# Mutating a Minibinder Against GcrA: What Each Side Chain Does

Target, the GcrA cell cycle regulator from Hyphomicrobiales (possibly one domain of it): MTKPIESWKNTYTAPELAAKYGLTIDQARAVISSNGPSRHGCEIGATAFRNALKMRAARSARTPPGEGIPHP

Starting binder, a 93-residue minibinder: SELEEIIEFFEALSASLLSNFINIFEGKDIDPKFVNDVVKRISSILIENVAKLKKAAKSPKEFEEAKEEIIEEFINALERLNRWVEKKLKKAQ

In silico complex, binder last:
Amino acid sequence: MTKPIESWKNTYTAPELAAKYGLTIDQARAVISSNGPSRHGCEIGATAFRNALKMRAARSARTPPGEGIPHP
Amino acid sequence: SELEEIIEFFEALSASLLSNFINIFEGKDIDPKFVNDVVKRISSILIENVAKLKKAAKSPKEFEEAKEEIIEEFINALERLNRWVEKKLKKAQ
């Protein structure tokens, strides 16, 4: 049997980051790809990602649904 | 709509990487010109790929066929930028 994945030492796995920050697996994978491989980078990236989604959702709740202005 | 959801994803991932860079730069004495260049590069990647999505979205068939490739290209562009920044900071030492 091979040793466990070394994500505990240096990186996150996508399921681990997804569970911690309430992201989908695909979102977590993207954060790791663009922000990683360090755990610190992934944590900052995941926090900022989630905050960006929360701010978008809050603005949509104030703005009538339909045609929100897309952010370029 | 799915177009809006993907644009939100692009915006959130761009913000994610930008926050990572800001954290890294605050811990170091980085040339402001370089910081500005990095911000401009993230913005360009975002704007260009949102434009690709919007062009593809004019045809629902094209959108369904192209969206995954456009998403992958966007993620890859951010990853390459992150590694480029990483190399630049390493060589400055």
């Amino acid at each position: 049997m091979t040793k466990p994945i070394e994500s505990w030492k240096n990186t996150y796995t996508a399921p681990e980051l997804a569970a911690k920050y309430g992201l989908t697996i695909d979102q977590a994978r993207a954060v790791i790809s663009s922000n990683g491989p360090s755990r610190h980078g992934c944590e900052i990236g995941a926090t900022a990602f989630r905050n960006a989604l929360k701010m978008r959702a809050a603005r949509s709740a104030r703005t009538p649904p339909g045609e929100g202005i897309p952010h370029p | 709509s799915e177009l809006e959801e993907i644009i939100e994803f692009f915006e959130a991932l761009s913000a994610s990487l930008l926050s990572n860079f800001i954290n890294i730069f605050e811990g170091k004495d980085i040339d402001p010109k370089f910081v500005n260049d990095v911000v401009k590069r993230i913005s360009s990647i975002l704007i260009e790929n949102v434009a690709k999505l919007k062009k593809a979205a004019k045809s629902p068939k094209e959108f369904e066929e192209a969206k995954e490739e456009i998403i992958e290209e966007f993620i890859n562009a951010l990853e390459r930028l992150n590694r480029w920044v990483e190399k630049k900071l390493k060589k400055a030492q």

Everything below about structure or binding is computed; none of it has been measured in an assay.

The site on the target is mostly helical. Its nonpolar part is built from A30, V31, I44, A48, F49, A52 and L53. A polar edge runs through S33, S34, N35, G36, H40 and G41, and the positive charge of R56 sits at the other end. The binder meets this surface with helices 1 and 3. On helix 1, F9, A12 and L13 cover the nonpolar part, E11 forms a salt bridge with target R56, and S16, N20 and N23 hydrogen-bond along the polar edge. On helix 3, I75 packs on target A30, while E79 and N82 reach S33, S34 and G36.

Each mutant is compared with the reference, the best design so far. At first, that is the starting binder.

## 1. F9Y/E11R

Both mutations are on helix 1. In the reference, F9 packs on target Q27, A30 and F49, and E11 forms a salt bridge with target R56. F9Y adds a hydroxyl to the ring; E11R reverses the charge.

Predicted binding is much weaker, and the reference stays. The model settles on no reliable pose, so the new contacts cannot be read. A likely factor is that R11 would place positive charge near the positive R56, but the two mutations are not separated here.

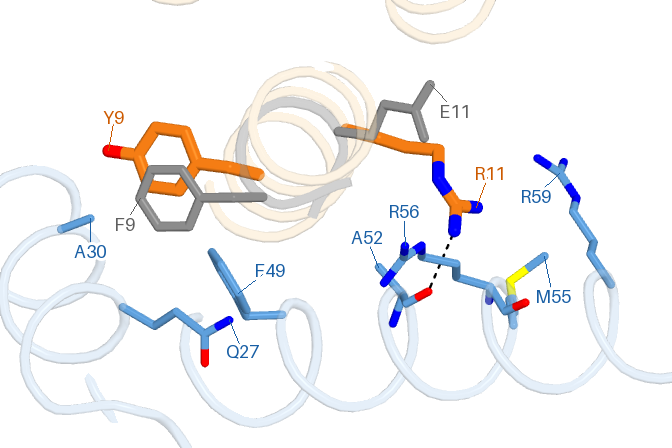
Close-up of F9Y/E11R near target Q27, A30, F49 and R56, with the old side chains gray, the new ones orange and the target's residues blue. Only one of the repeated predictions is pictured each time, with dashes for its possible hydrogen bonds; the text follows the consensus of the predictions, so the two can differ.

## 2. E11Y/K54A

E11 is again the salt-bridge partner of target R56. K54, on helix 2, has no steady contact with the target. The mutant puts a neutral aromatic residue at 11 and a small alanine at 54.

This double mutation is predicted to destabilize the complex strongly, so the reference is kept. Again no dependable pose emerges. Since Y11 cannot supply the negative charge that pairs with R56, losing that salt bridge is the likelier cause, though K54A is not tested alone.

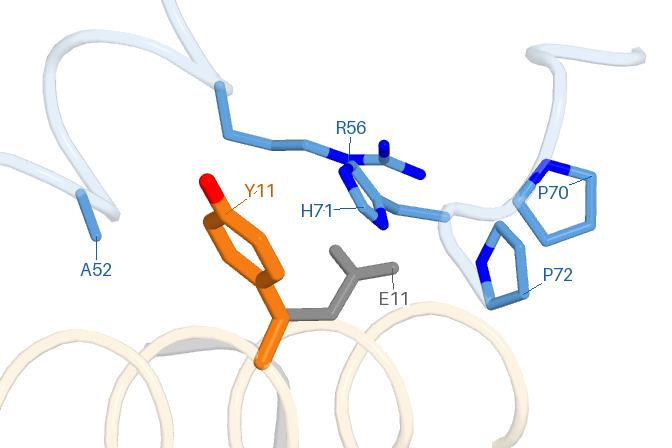
Close-up of E11Y near target A52, R56, P70, H71 and P72, with the mutant laid onto the earlier design's pose.

## 3. E79K

On helix 3, E79 hydrogen-bonds to target S33 and packs against it. The mutation swaps a negative side chain for a longer, positive one.

Predicted affinity is about the same, and the reference does not change. K79 makes only slight contact with target S33 and S34, and the hydrogen bond is gone. Presumably that bond contributes little, as serine is neutral and offers no charge for either side chain to pair with.

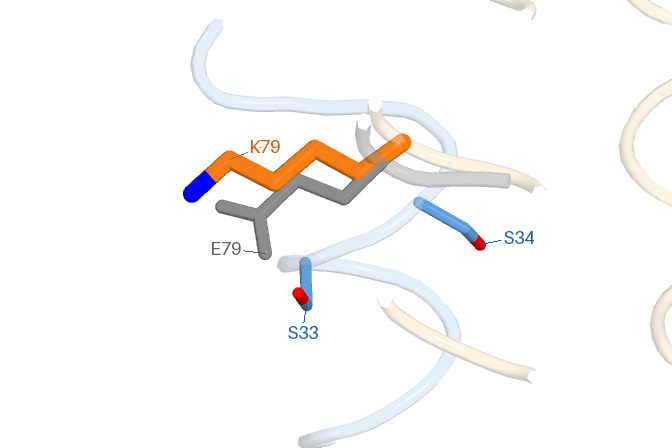
Close-up of E79K beside target S33 and S34.

## 4. S19A

S19, on helix 1, lies at the margin of the interface, lightly touching target I44 and A48. Alanine removes its hydroxyl.

Predicted affinity is higher, and S19A is carried forward into the new reference. A19 keeps the same light contacts. Elsewhere, S16 loses its hydrogen bond to the backbone of target G45, and L17 no longer packs on target N35. The gain may come from removing a polar group beside two nonpolar target residues.

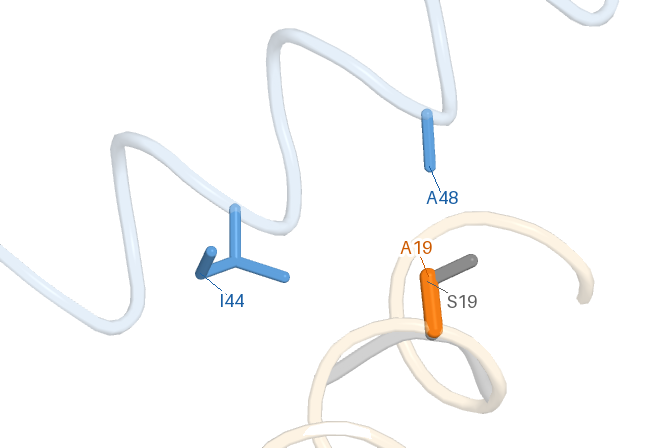
Close-up of S19A beside target I44 and A48.

## 5. E8D/N82L

E8, on helix 1, packs on target R56. N82, on helix 3, hydrogen-bonds to the backbone of target S34. E8D shortens an acid while keeping its charge; N82L replaces a polar amide with a nonpolar side chain.

Predicted binding is weaker, so the reference remains. D8 still packs on R56 and now forms a salt bridge with it, while L82 packs on target N35 without the former hydrogen bond. N20 also loses its bond to the backbone of target G41, although S16 regains one to G45. The lost polar contact at 82 is a plausible cause, but the pair leaves this open.

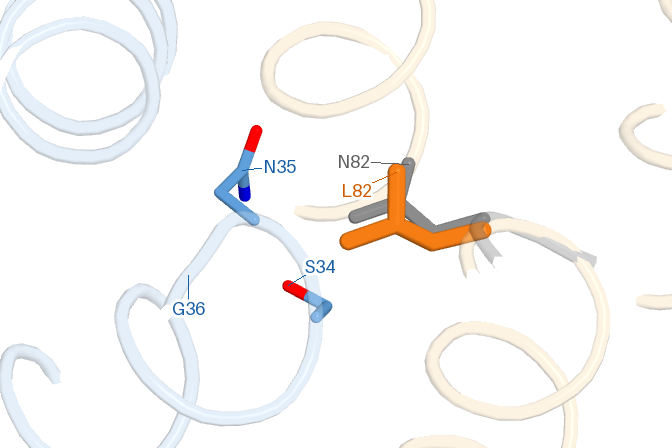
Close-up of N82L near target S34, N35 and G36.

## 6. E8R

Here position 8 changes alone. E8 packs on target R56, and the mutation replaces its negative charge with a positive one.

The mutant is predicted to destabilize the complex by a wide margin, and the reference is retained. No trustworthy pose is found. Repulsion between R8 and the like-charged R56 is the simplest inference.

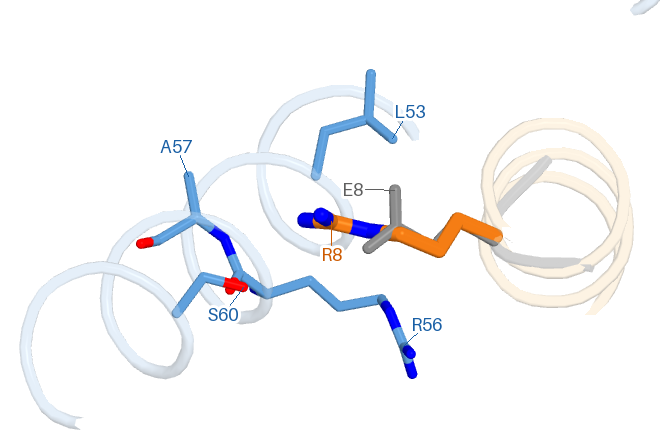
Close-up of E8R near target L53, R56, A57 and S60, with the mutant laid onto the earlier design's pose.

## 7. S16A

S16 sits mid-interface on helix 1, hydrogen-bonding to target N35 and packing on target G45 and F49. Alanine keeps the small size but gives up the hydroxyl.

Predicted binding is stronger, and S16A joins S19A in the reference. A16 still packs on G45 and F49. Nearby, L17 now packs on N35 and hydrogen-bonds to it through its own backbone, and N20 packs on target G41 but loses its bond to the backbone of N35. A small nonpolar side chain probably suits the contact with F49 better.

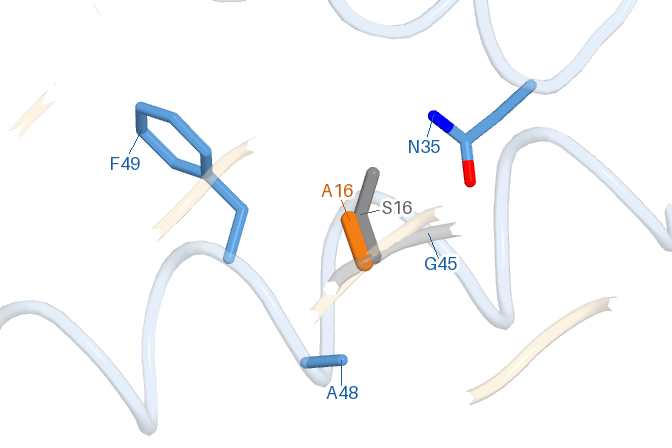
Close-up of S16A near target N35, G45, A48 and F49.

## 8. I75T

I75, on helix 3, packs on target A30. Threonine is also branched, but smaller and partly polar.

Predicted affinity is much lower; the reference stands. T75 has no steady contact with the target, and N20 loses its hydrogen bonds to target N35 and the backbone of G41. The loss of nonpolar contact with A30 is a reasonable explanation.

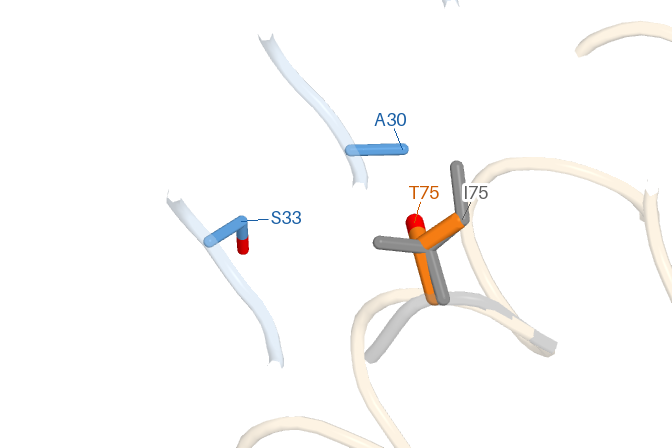
Close-up of I75T beside target A30 and S33.

## 9. F9I

F9 packs on target A30 and F49 from helix 1. Isoleucine stays nonpolar but lacks the aromatic ring.

Predicted binding is far weaker, and the mutation is not kept. With no reliable pose to inspect, the contacts give no explanation.

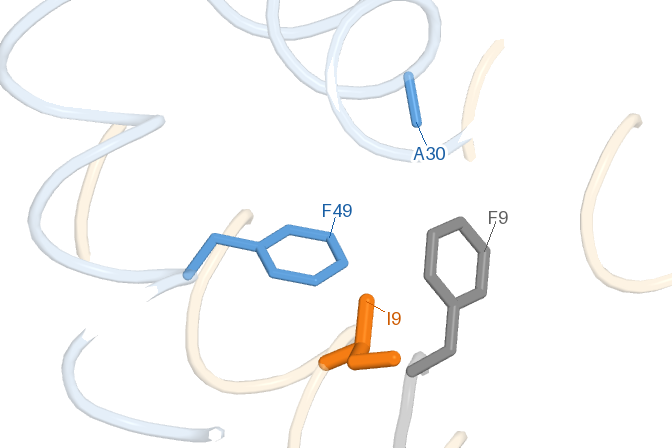
Close-up of F9I beside target A30 and F49.

## 10. I75T/R83E

I75T returns, now with a second helix 3 mutation. I75 packs on target A30, and R83 hydrogen-bonds to the backbone of target G36. R83E reverses a charge.

The pair is predicted to destabilize the complex severely, leaving the reference as it was. The pose is unreliable. I75T alone gives a similarly large loss, so it could account for this one; the effect of R83E remains unknown.

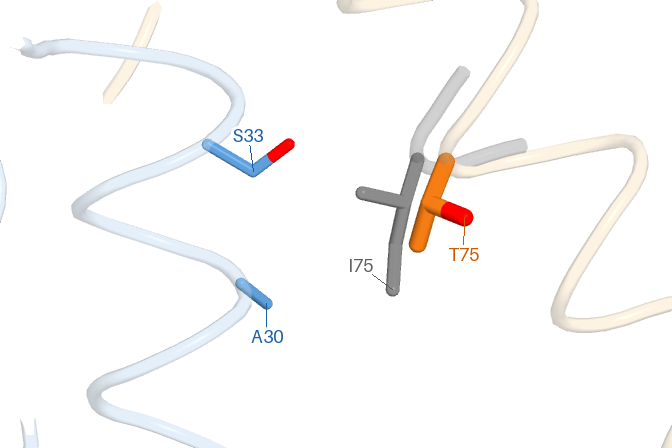
Close-up of I75T beside target A30 and S33.

## 11. E8G/E79K

E8 packs on target R56, and E79 hydrogen-bonds to target S33 and packs on it. The mutant removes the side chain at 8 and places a lysine at 79.

Predicted affinity is higher, and both mutations enter the reference. G8 has only light contact with target L53 and R56, while K79 packs on S33. E4 now forms a salt bridge with R56, plus a hydrogen bond through its own backbone. E4 may thus replace the acid lost at 8. The pair shares the credit: E79K was neutral in the starting binder, and E8G is not tested alone.

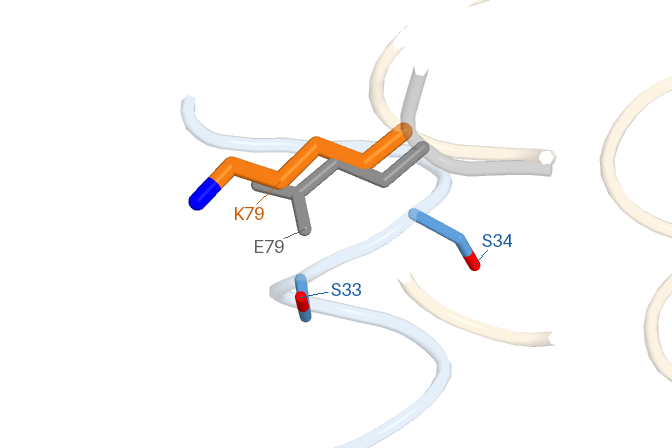
Close-up of E79K beside target S33 and S34.

## 12. L13F

L13, on helix 1, packs on target A30, V31 and F49. Phenylalanine is also nonpolar, but bulkier and aromatic.

Predicted binding is much weaker, and the reference is unchanged. No convincing pose results. The larger ring may simply not fit where leucine does.

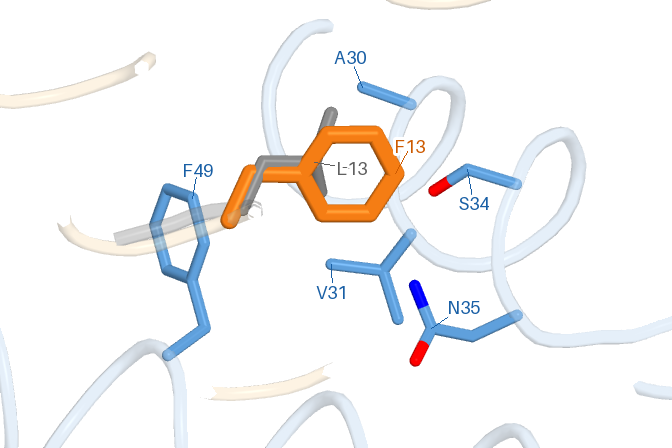
Close-up of L13F near target A30, V31, S34, N35 and F49, with the mutant laid onto the earlier design's pose.

## 13. L17I/L78F

L17 packs on target N35 and hydrogen-bonds to it through its own backbone; L78, on helix 3, lightly touches target S34. L17I moves the branch point of the side chain, and L78F adds a ring.

This mutant has far lower predicted affinity, so neither mutation is adopted. I17 packs on S34 instead of N35, F78 still only grazes S34, and N20 loses its contacts with N35 and G41. The disturbed polar edge fits the loss, but which mutation disturbs it is unclear.

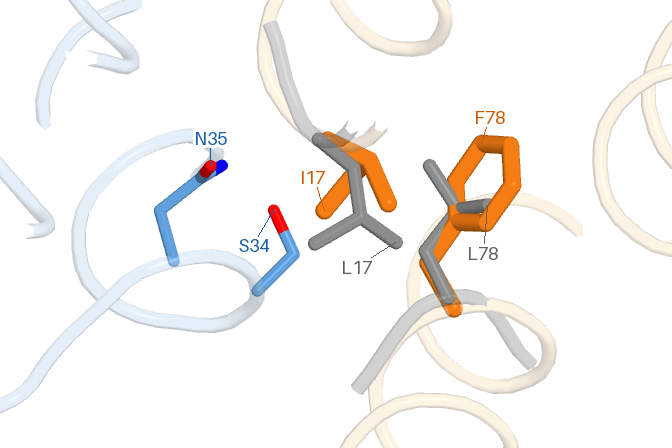
Close-up of L17I/L78F beside target S34 and N35.

## 14. F10A/K40S

Neither F10 on helix 1 nor the binder's K40 on helix 2 steadily contacts the target. Both mutations shorten the side chain.

Predicted binding is weaker, and the reference holds. The new residues do not touch the target either, so interface contacts cannot explain the result. Losing the large nonpolar F10 might weaken the binder's own packing.

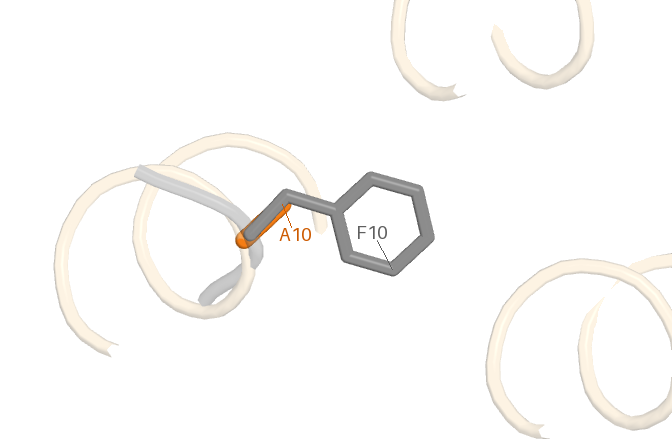
Close-up of F10A, with no target residue close enough to be drawn.

## 15. I7V/K87R

I7, on helix 1, makes slight contact with target R56, and K87, on helix 3, makes none that lasts. Both mutations are conservative: one nonpolar residue for another, one positive residue for another.

Predicted affinity hardly moves, and the reference stays. V7 keeps the slight contact and R87 remains off the target, though E4 loses its salt bridge with R56. Such similar chemistry at the margin would be expected to matter little.

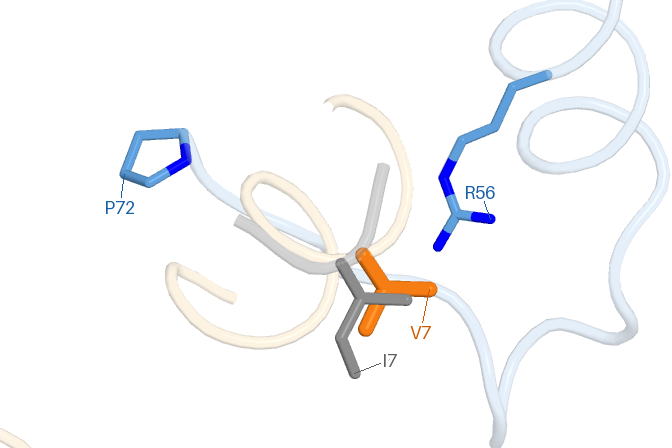
Close-up of I7V beside target R56 and P72.

## 16. A15V

A15, on helix 1, lightly touches target A48 and A52. Valine adds nonpolar bulk.

The mutant is predicted to bind about as well as the reference, which is not replaced. V15 packs on A52, but the E4 salt bridge with R56 disappears. The gain and the loss may offset each other.

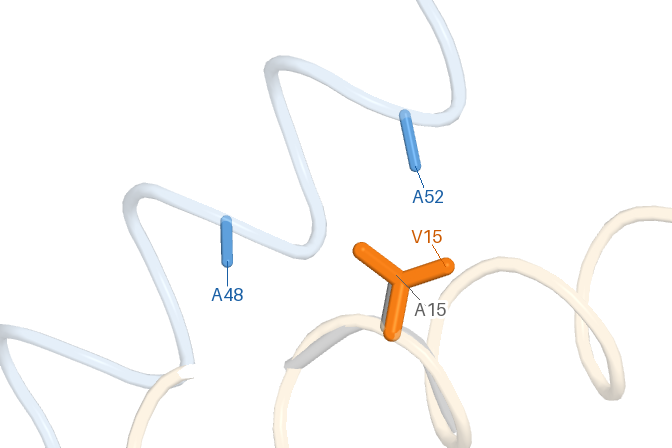
Close-up of A15V beside target A48 and A52.

## 17. I7L

Position 7 changes alone this time. I7 touches target R56 only slightly, and leucine has the same size and nonpolar character.

Predicted binding shows no real change, so the reference is kept. L7 makes the same slight contact, as expected from so close a match.

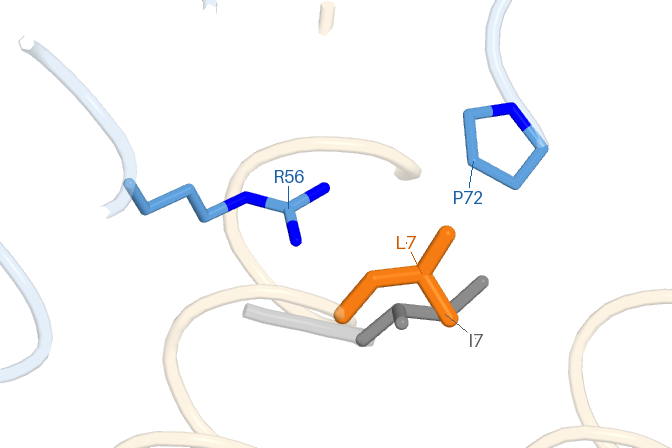
Close-up of I7L beside target R56 and P72.

## 18. F9I

This mutation is tried again, now in a reference that also carries E8G and E79K. F9 still packs on target A30 and F49.

Predicted affinity is about equal to the reference, which remains in place. I9 packs on target Q27, F49 and L53; L78 gains packing on S34, while K79 loses its packing on S33. The same mutation gave a large loss earlier, so its effect seems to depend on the surrounding sequence, and the contacts do not show why.

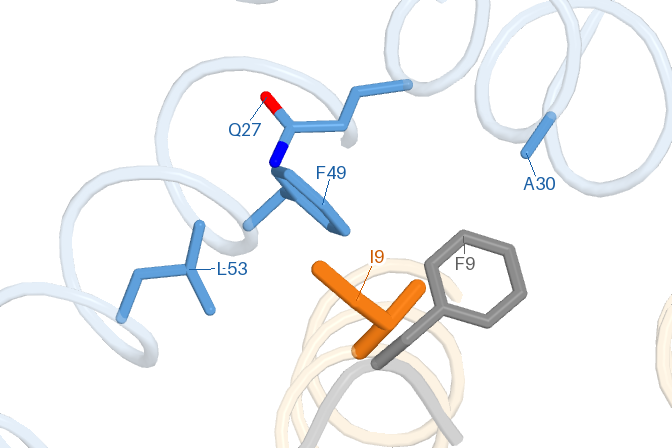
Close-up of F9I near target Q27, A30, F49 and L53.

## The final design

The best design carries E8G, S16A, S19A and E79K, and its predicted binding is far stronger than that of the starting binder.

Final binder: SELEEIIGFFEALSAALLANFINIFEGKDIDPKFVNDVVKRISSILIENVAKLKKAAKSPKEFEEAKEEIIEEFINALKRLNRWVEKKLKKAQ

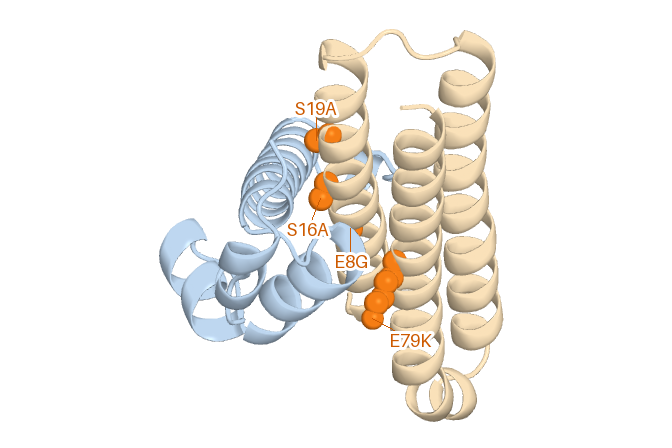
The whole final complex, with the target pale blue, the binder pale orange and the side chains that differ from the start shown as orange spheres.

## What this target wants from a binder

The predictions favor a nonpolar stripe on helix 1, facing target A30, V31, F49 and L53. Leucine suits position 13, where phenylalanine fails. Position 9 needs a nonpolar side chain: phenylalanine is the steady choice, and isoleucine is tolerated only in the later background. Small alanines do well at 16 and 19, and A12 packs on F49 and L53 throughout. On helix 3, I75 should stay nonpolar to cover A30.

Target R56 calls for negative charge. E11 supplies it, and both mutants that lose E11 fare far worse, though each carries a second mutation. E4 can help, but designs without its salt bridge score much the same. Arginine at 8 is best avoided, while glycine there is acceptable alongside K79.

Along the polar edge, N20 and N23 on helix 1 and N82 on helix 3 offer side chains that can hydrogen-bond to the target. Keeping N82 is the cautious choice, since its only replacement was tested together with E8D. Position 79 tolerates either charge. Finally, contacts are not the whole story: F10 never steadily touches the target, yet the mutant that loses it, along with K40, is predicted to bind less well.